# Interface substitutions in a minibinder against HK97 gp6

The starting design is a 91-residue minibinder that lays its first and third helices against the mostly helical C-terminal region of its target, head completion protein gp6 of Enterobacteria phage HK97. All structures and binding outcomes here are predictions, with no experimental measurements behind them.

Target sequence: MAIDVLDVISLSLFKQQIEFEEDDRDELITLYAQAAFDYCMRWCDEPAWKVAADIPAAVKGAVLLVFADMFEHRTAQSEVQLYENAAAERMMFIHRNWRGKAESEEGS

Starting design: SRPDAVLERFERAIREFAKALLALNADPKNKKARRAAEKYAQVAEDLYEEAKALYEEVKGGGLGKEAKLAVKAVANGLKHMRKHLKMIRAQ

Backbone model:
């Protein structure tokens, strides 16, 4: 069941992260916010997080960092390699389901 | 079980490494945090060798699957620890 990113972090806070005050890009901003959140959820791979309230504060910080990178680099030509964010990974490190990640890789 | 004990020690090491990474986010010049990151990455290196040896010992028995998962969990965590140590050392 998918968690809506805007239930986790407000649109206003995403806009503050990139210092954008206008309302004419809310759909685009939401798209990148959801992409950043999905990336962080996949990175942590924690099945215990069922609802927005379950998401740790450090992981929310990581989402904002990844979002800013994705938004800033949305027009870059070689952007696939540019979305790794070491600071975001450092914030998520303690929350990653390391056993679960090993189990999913075992299936291959 | 013995594979669970390895995973427990790994989880402690990765938790301490994670604390060191957070301290370095706040202050990249924190020497105590840099030493802790090095220390716990080395603990994980040693656990990886221990996990592999354990798996070779028990792979034909009832603990084989559990031991294999322990090897993979430590290997995955160690991969990420090595990535961040490389960045720290480049500073």
């Amino acid at each position: 069941m998918a968690i809506d990113v805007l239930d986790v972090i407000s649109l206003s806070l995403f806009k503050q992260q990139i210092e954008f005050e206008e309302d004419d890009r809310d759909e685009l901003i939401t798209l990148y916010a959801q992409a950043a959140f999905d990336y962080c959820m996949r990175w942590c791979d924690e099945p215990a997080w069922k609802v927005a309230a379950d998401i740790p504060a450090a992981v929310k910080g990581a989402v904002l960092l990844v979002f800013a990178d994705m938004f800033e680099h949305r027009t870059a030509q070689s952007e696939v390699q540019l979305y790794e964010n070491a600071a975001a990974e450092r914030m998520m490190f303690i929350h990653r389901n390391w056993r679960g990640k090993a189990e999913s890789e075992e299936g291959s | 079980s013995r594979p669970d004990a390895v995973l427990e020690r790994f989880e402690r090491a990765i938790r301490e490494f994670a604390k060191a990474l957070l301290a370095l986010n706040a202050d990249p010049k924190n020497k105590k945090a840099r030493r802790a990151a090095e220390k716990y990455a080395q603990v994980a290196e040693d656990l990886y060798e221990e996990a592999k040896a354990l798996y070779e010992e028990v792979k034909g028995g009832g603990l084989g699957k559990e031991a294999k998962l322990a090897v993979k969990a430590v290997a995955n965590g160690l991969k990420h620890m090595r990535k961040h140590l490389k960045m720290i050392r480049a500073q």

In binder helix 1, Ile14, Phe17, Ala18 and Leu21 gather around target Phe93. Leu7 and Glu11 meet target Arg99 near one end of this helix, and Asn25 meets target Arg90 near the other. Helix 3 brings His80, Met81 and His84 against the same Phe93, while its Leu69, Lys72, Asn76 and Lys83 reach glutamates on the target.

## Round 1: A18G+N25D

In this binder, A18G+N25D is predicted to boost binding. Binder Asn25 forms a hydrogen bond with target Arg90, and Asp25, similar in size but negatively charged, turns this into a salt bridge. Binder Ala18 rests against target Phe93 and Ile94, which Gly18, lacking the methyl group, only grazes. Hydrogen bonds from binder Asn76 to target Glu105 and from binder His84 to target Arg90 are lost.

The new charge pair is a plausible source of the gain, although neither substitution is tested alone. Both are carried forward in the current lead.

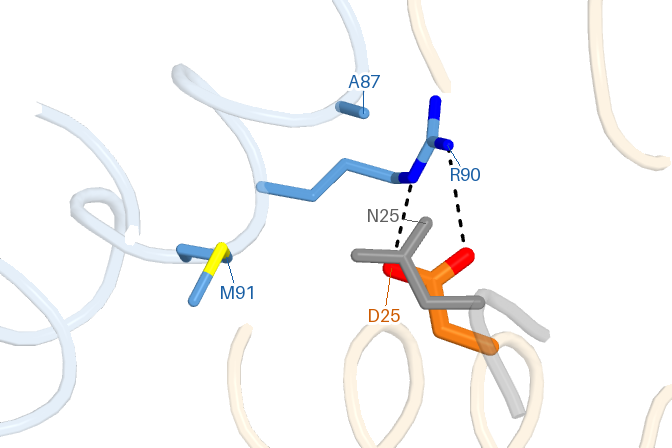
Close-up of N25D with target Ala87, Arg90 and Met91, showing the old side chain in gray, the new one in orange and the target residues in blue. In every panel, a dashed line is a polar contact in that particular model; the text counts only contacts that most of the models share.

## Round 2: E11D

Carrying E11D, the binder forms a predicted interaction with the target that roughly matches that of the current lead. Aspartate is one methylene shorter than glutamate, yet it keeps the salt bridge from helix 1 to target Arg99, which may explain the tolerance. Elsewhere, binder Asp4 loses its bridge to Arg99, while binder Phe10, Leu22 and Lys68 gain contacts with target Trp98, Met91 and Glu106, respectively. The lead retains Glu11.

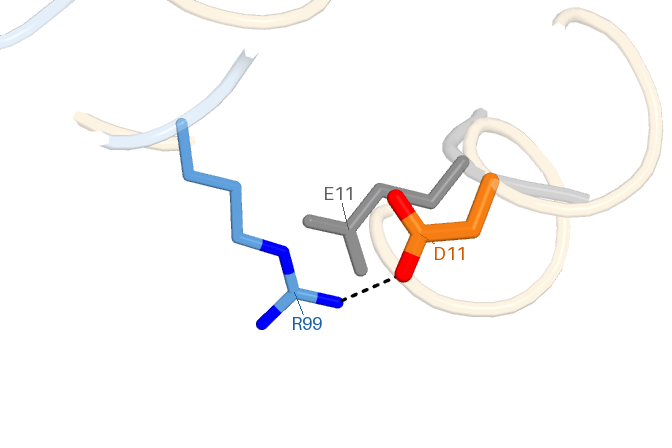
Close-up of E11D beside target Arg99.

## Round 3: E8K+R15K

For E8K+R15K, the prediction is essentially no change in binding. Both helix 1 positions lie at the margin of the interface. Before and after substitution, residue 8 makes only glancing contact with target Arg99, as does residue 15 with target Ile94. Such loose contact probably explains why even a charge reversal at position 8 is tolerated. Neither substitution is kept.

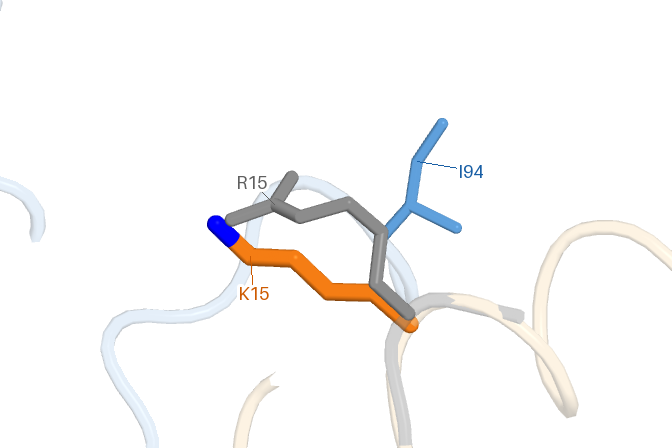
Close-up of R15K beside target Ile94.

## Round 4: L7W

In the current lead, L7W strengthens computed binding. Binder Leu7 lies against target Arg99, whereas the larger Trp7 extends from helix 1 to both Arg99 and Trp98. A broad indole ring suits an aromatic neighbor as well as the long side chain of arginine. This added surface appears to outweigh the loss of the salt bridge between binder Glu11 and Arg99. Trp7 joins the lead.

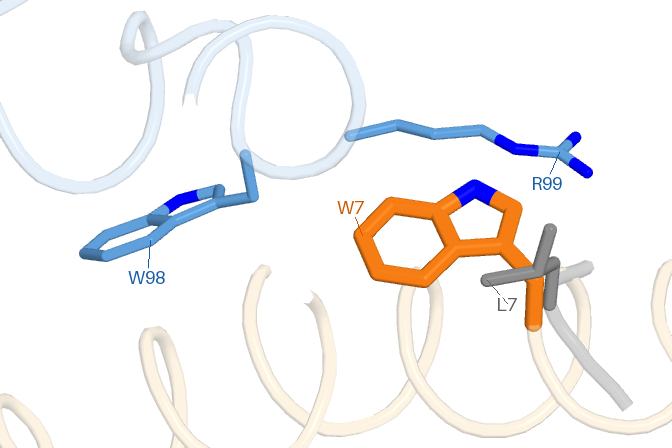
Close-up of L7W with target Trp98 and Arg99.

## Round 5: W7M+M81V

With W7M+M81V, the modelled interaction is about as strong as that of the current lead. Binder Met7 stays against target Arg99 but no longer reaches Trp98, and in helix 3 the short Val81 largely withdraws from target Phe93, which Met81 contacts. Binder Glu11 regains its salt bridge with Arg99, possibly offsetting the lost nonpolar contact. The lead is unchanged.

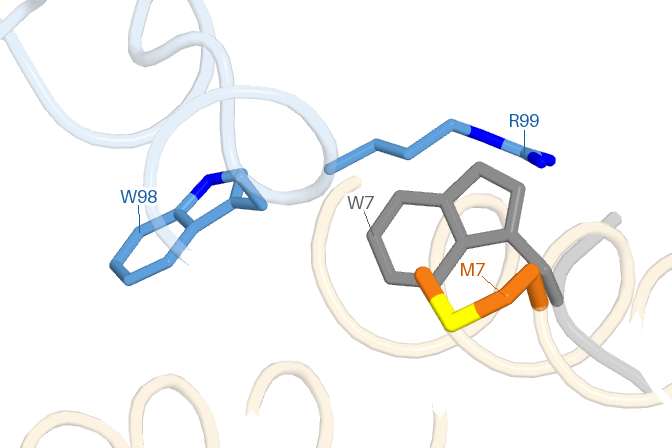
Close-up of W7M with target Trp98 and Arg99.

## Round 6: H84W

The expected result of H84W is far worse binding. Binder His84, in helix 3, sits among target Ala86, Arg90 and Phe93 and forms a hydrogen bond with Glu89. Trp84 touches all of these but lacks the hydrogen bond. Around it, binder His80 and Met81 lose contact with Phe93, and Leu21 with Arg90.

The bulkier ring seems to disturb a closely fitted center. New contacts from binder Leu22 to target Ile94 and from binder Lys72 to target Glu105 do not compensate, and His84 stays.

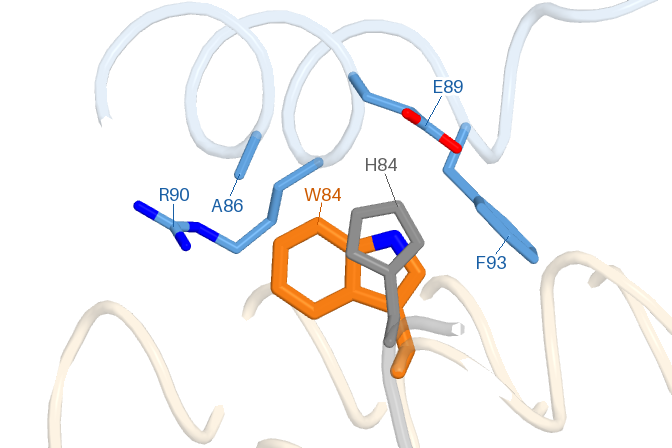
Close-up of H84W with target Ala86, Glu89, Arg90 and Phe93.

## Round 7: L69Y+H84Q

In this binder, L69Y+H84Q sharply reduces predicted binding. In helix 3, Tyr69 lies against target Glu103 and Glu106, as Leu69 does. Gln84 keeps the histidine's contacts with target Arg90 and Phe93 but loses Ala86 and the hydrogen bond to Glu89. Binder Met87 also leaves Ala86, although binder His80 now bonds to Glu89 and Ala73 meets target Arg99.

The effects of the two substitutions cannot be separated. Still, both tryptophan and glutamine at position 84 lose the bond to Glu89, suggesting that histidine's shape and polarity together suit this site. The pair is dropped.

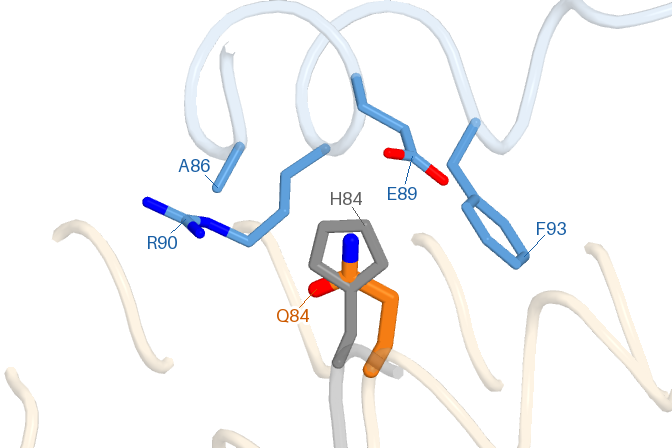
Close-up of H84Q with target Ala86, Glu89, Arg90 and Phe93.

## Round 8: L22V+K72R

Carrying L22V+K72R, the binder is expected to hold the target about as well as the current lead does. In helix 3, Arg72 preserves the positive charge of Lys72 and its salt bridge with target Glu106. In helix 1, Leu22 only skims target Arg90, Met91 and Ile94 in this model, so little appears to be lost when the smaller Val22 skims Arg90 alone. Neither substitution is adopted.

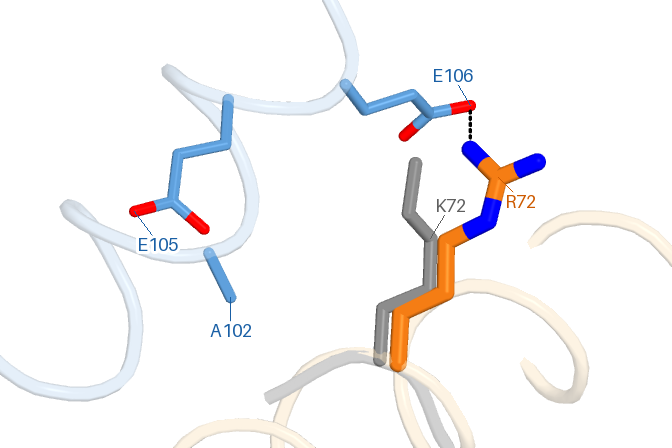
Close-up of K72R with target Ala102, Glu105 and Glu106.

## Round 9: I14L+G18V

For I14L+G18V, the prediction is much weaker binding. In helix 1 of the current lead, Ile14 fits against target Phe93 and Trp98, and Gly18 lies just within reach of Phe93 and Ile94. The variant cannot be placed reliably on the target, so no new contacts are available to explain the result. A branched valine may crowd the space at position 18, or leucine may fit the aromatic patch poorly, but both ideas are conjecture. The lead keeps Ile14 and Gly18.

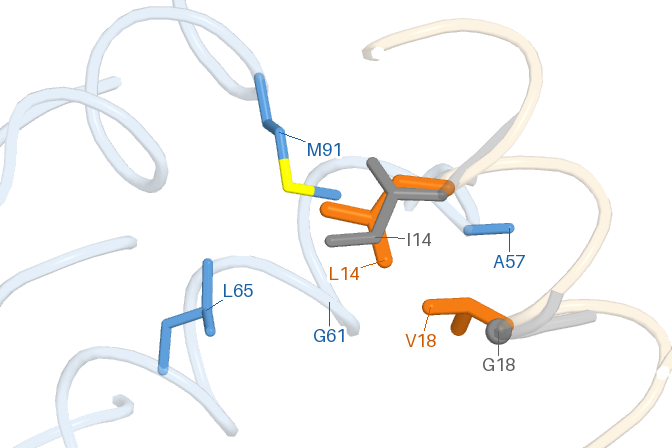
Close-up of I14L+G18V, with the old binder laid onto the new pose and target Ala57, Gly61, Leu65 and Met91 drawn.

## Round 10: R15L+H80F

In this binder, R15L+H80F does not appreciably alter computed binding. Binder Arg15 forms a hydrogen bond with the backbone of target Ile94 in this model, and Leu15 replaces it with nonpolar contact to that residue. Binder His80 touches target Phe93 and Trp98 and bonds to Arg96, in a loop. Phe80 cannot form that bond, but it keeps the aromatic contacts and also lies against target Trp43, Glu89 and Arg96. The exchange of hydrogen bonds for packing appears roughly even, and the lead stands.

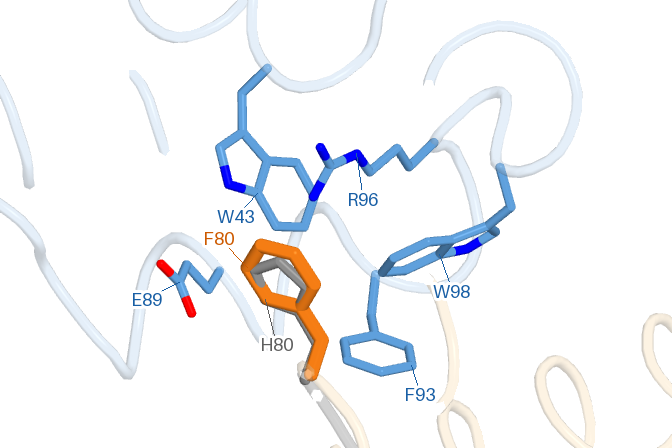
Close-up of H80F with target Trp43, Glu89, Phe93, Arg96 and Trp98.

## Round 11: W7Y+M87V

With W7Y+M87V, the predicted interaction is far weaker than that of the current lead. Binder Tyr7 retains the tryptophan's contacts with target Trp98 and Arg99 and adds a hydrogen bond to the Arg99 backbone. In helix 3, Met87 reaches target Ala86, whereas Val87 makes no consistent contact with the target. Binder Leu21 also loses target Phe93, although binder Arg15 and Leu22 settle against target Ile94 and Arg90, respectively.

The contacts point toward valine, which is shorter than methionine and less favorable in a helix, but its effect is not isolated. Both substitutions are discarded.

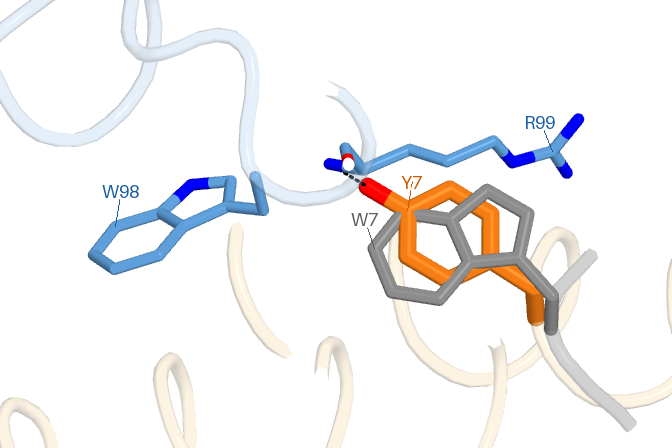
Close-up of W7Y with target Trp98 and Arg99.

## Round 12: W7M

The expected result of W7M alone is slightly worse binding. As in round 5, binder Met7 keeps target Arg99 and gives up Trp98. The binder's Glu11 again bridges to Arg99, and its Arg15 and Leu22 come to rest on target Ile94 and Met91, which may soften the loss. The aromatic ring thus seems to offer a small advantage over methionine, and Trp7 remains.

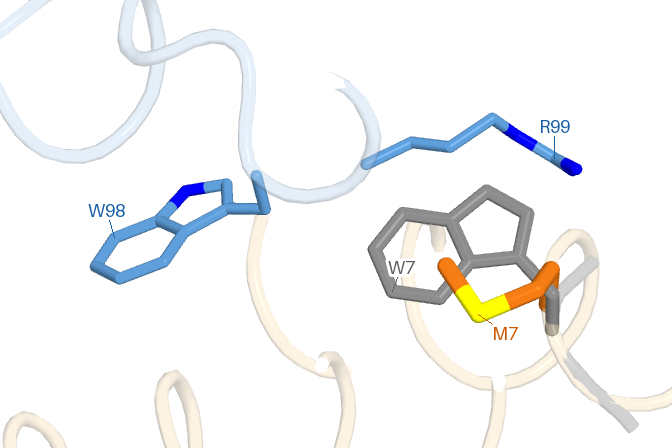
Close-up of W7M beside target Trp98 and Arg99.

## Round 13: R15K+A73Q

In the current lead, R15K+A73Q improves predicted binding. Binder Ala73, in helix 3, hardly reaches target Trp98, Arg99 and Ala102. The longer Gln73 lies against Arg99 and Ala102 and forms a hydrogen bond with the Arg99 backbone, and binder Asn76 also gains contact with Ala102. Binder Lys15 rests on target Ile94 in place of the arginine's backbone hydrogen bond.

Because R15K is part of a neutral pair in round 3, Gln73 is the likelier contributor, though it is not tested alone. Both substitutions enter the lead.

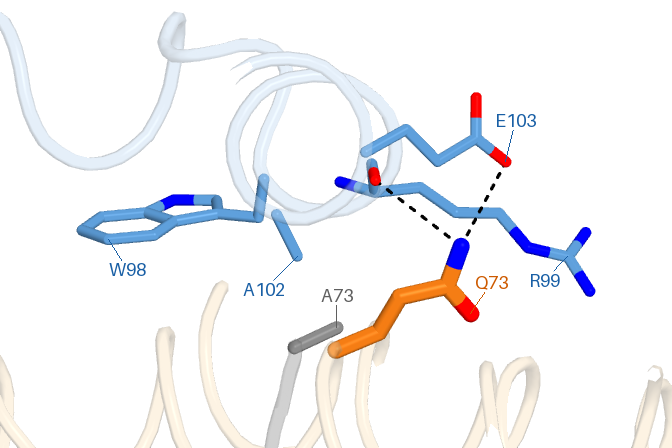
Close-up of A73Q with target Trp98, Arg99, Ala102 and Glu103.

## Round 14: W7M+M81V

Carrying W7M+M81V, the binder forms a modelled interaction that about matches that of the updated lead. Binder Met7 again loses target Trp98, but this time Val81 maintains contact with target Phe93. Target Arg99 gains a salt bridge with binder Glu11 and a backbone hydrogen bond with binder Asp4, while binder Gln73 and Asn76 lose target Ala102. These changes may balance, although the contacts do not clearly explain why the pair is neutral when W7M alone is slightly unfavorable. The pair is not kept.

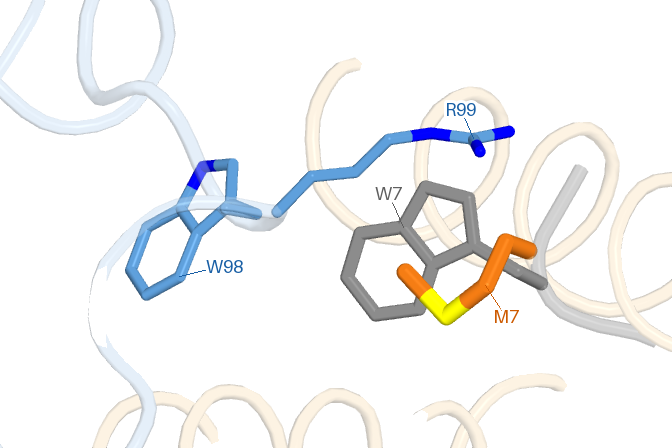
Close-up of W7M next to target Trp98 and Arg99.

## The best design and what the predictions favor

The best design is the lead from round 13, which carries L7W+R15K+A18G+N25D+A73Q. It is predicted to bind far better than the starting design, with moderate confidence in the modelled interface.

Final design: SRPDAVWERFERAIKEFGKALLALDADPKNKKARRAAEKYAQVAEDLYEEAKALYEEVKGGGLGKEAKLAVKQVANGLKHMRKHLKMIRAQ

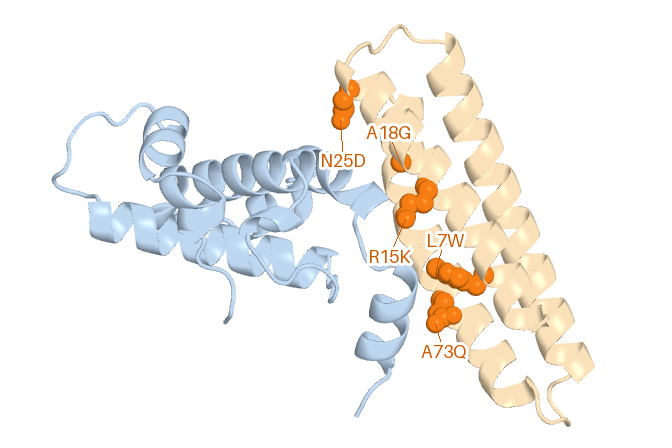
The whole final complex, with the target in pale blue, the binder in pale orange and the side chains that differ from the start as orange spheres.

The predictions favor a close, largely nonpolar fit around target Phe93, supplied by binder Ile14, Phe17, Leu21, His80, Met81 and His84. Histidine is preferred at position 84, where it also bonds to target Glu89, and the long Met87 beside it reaches target Ala86. Around this center, the models favor tryptophan at binder position 7 against target Trp98 and Arg99. With less certainty, since they arrive in pairs, they also favor an acidic residue at 25 facing target Arg90, a very small residue at 18, and a glutamine at 73 that can reach the target backbone.

Binder positions 8, 11, 15, 22 and 72 appear tolerant of the substitutions tried, as do 80 and 81 in their paired variants. The changes to avoid, on these predictions, are a bulky ring at 84 and the combinations L69Y+H84Q, I14L+G18V and W7Y+M87V, each of which alters a binder residue facing the target helix between Ala86 and Ile94.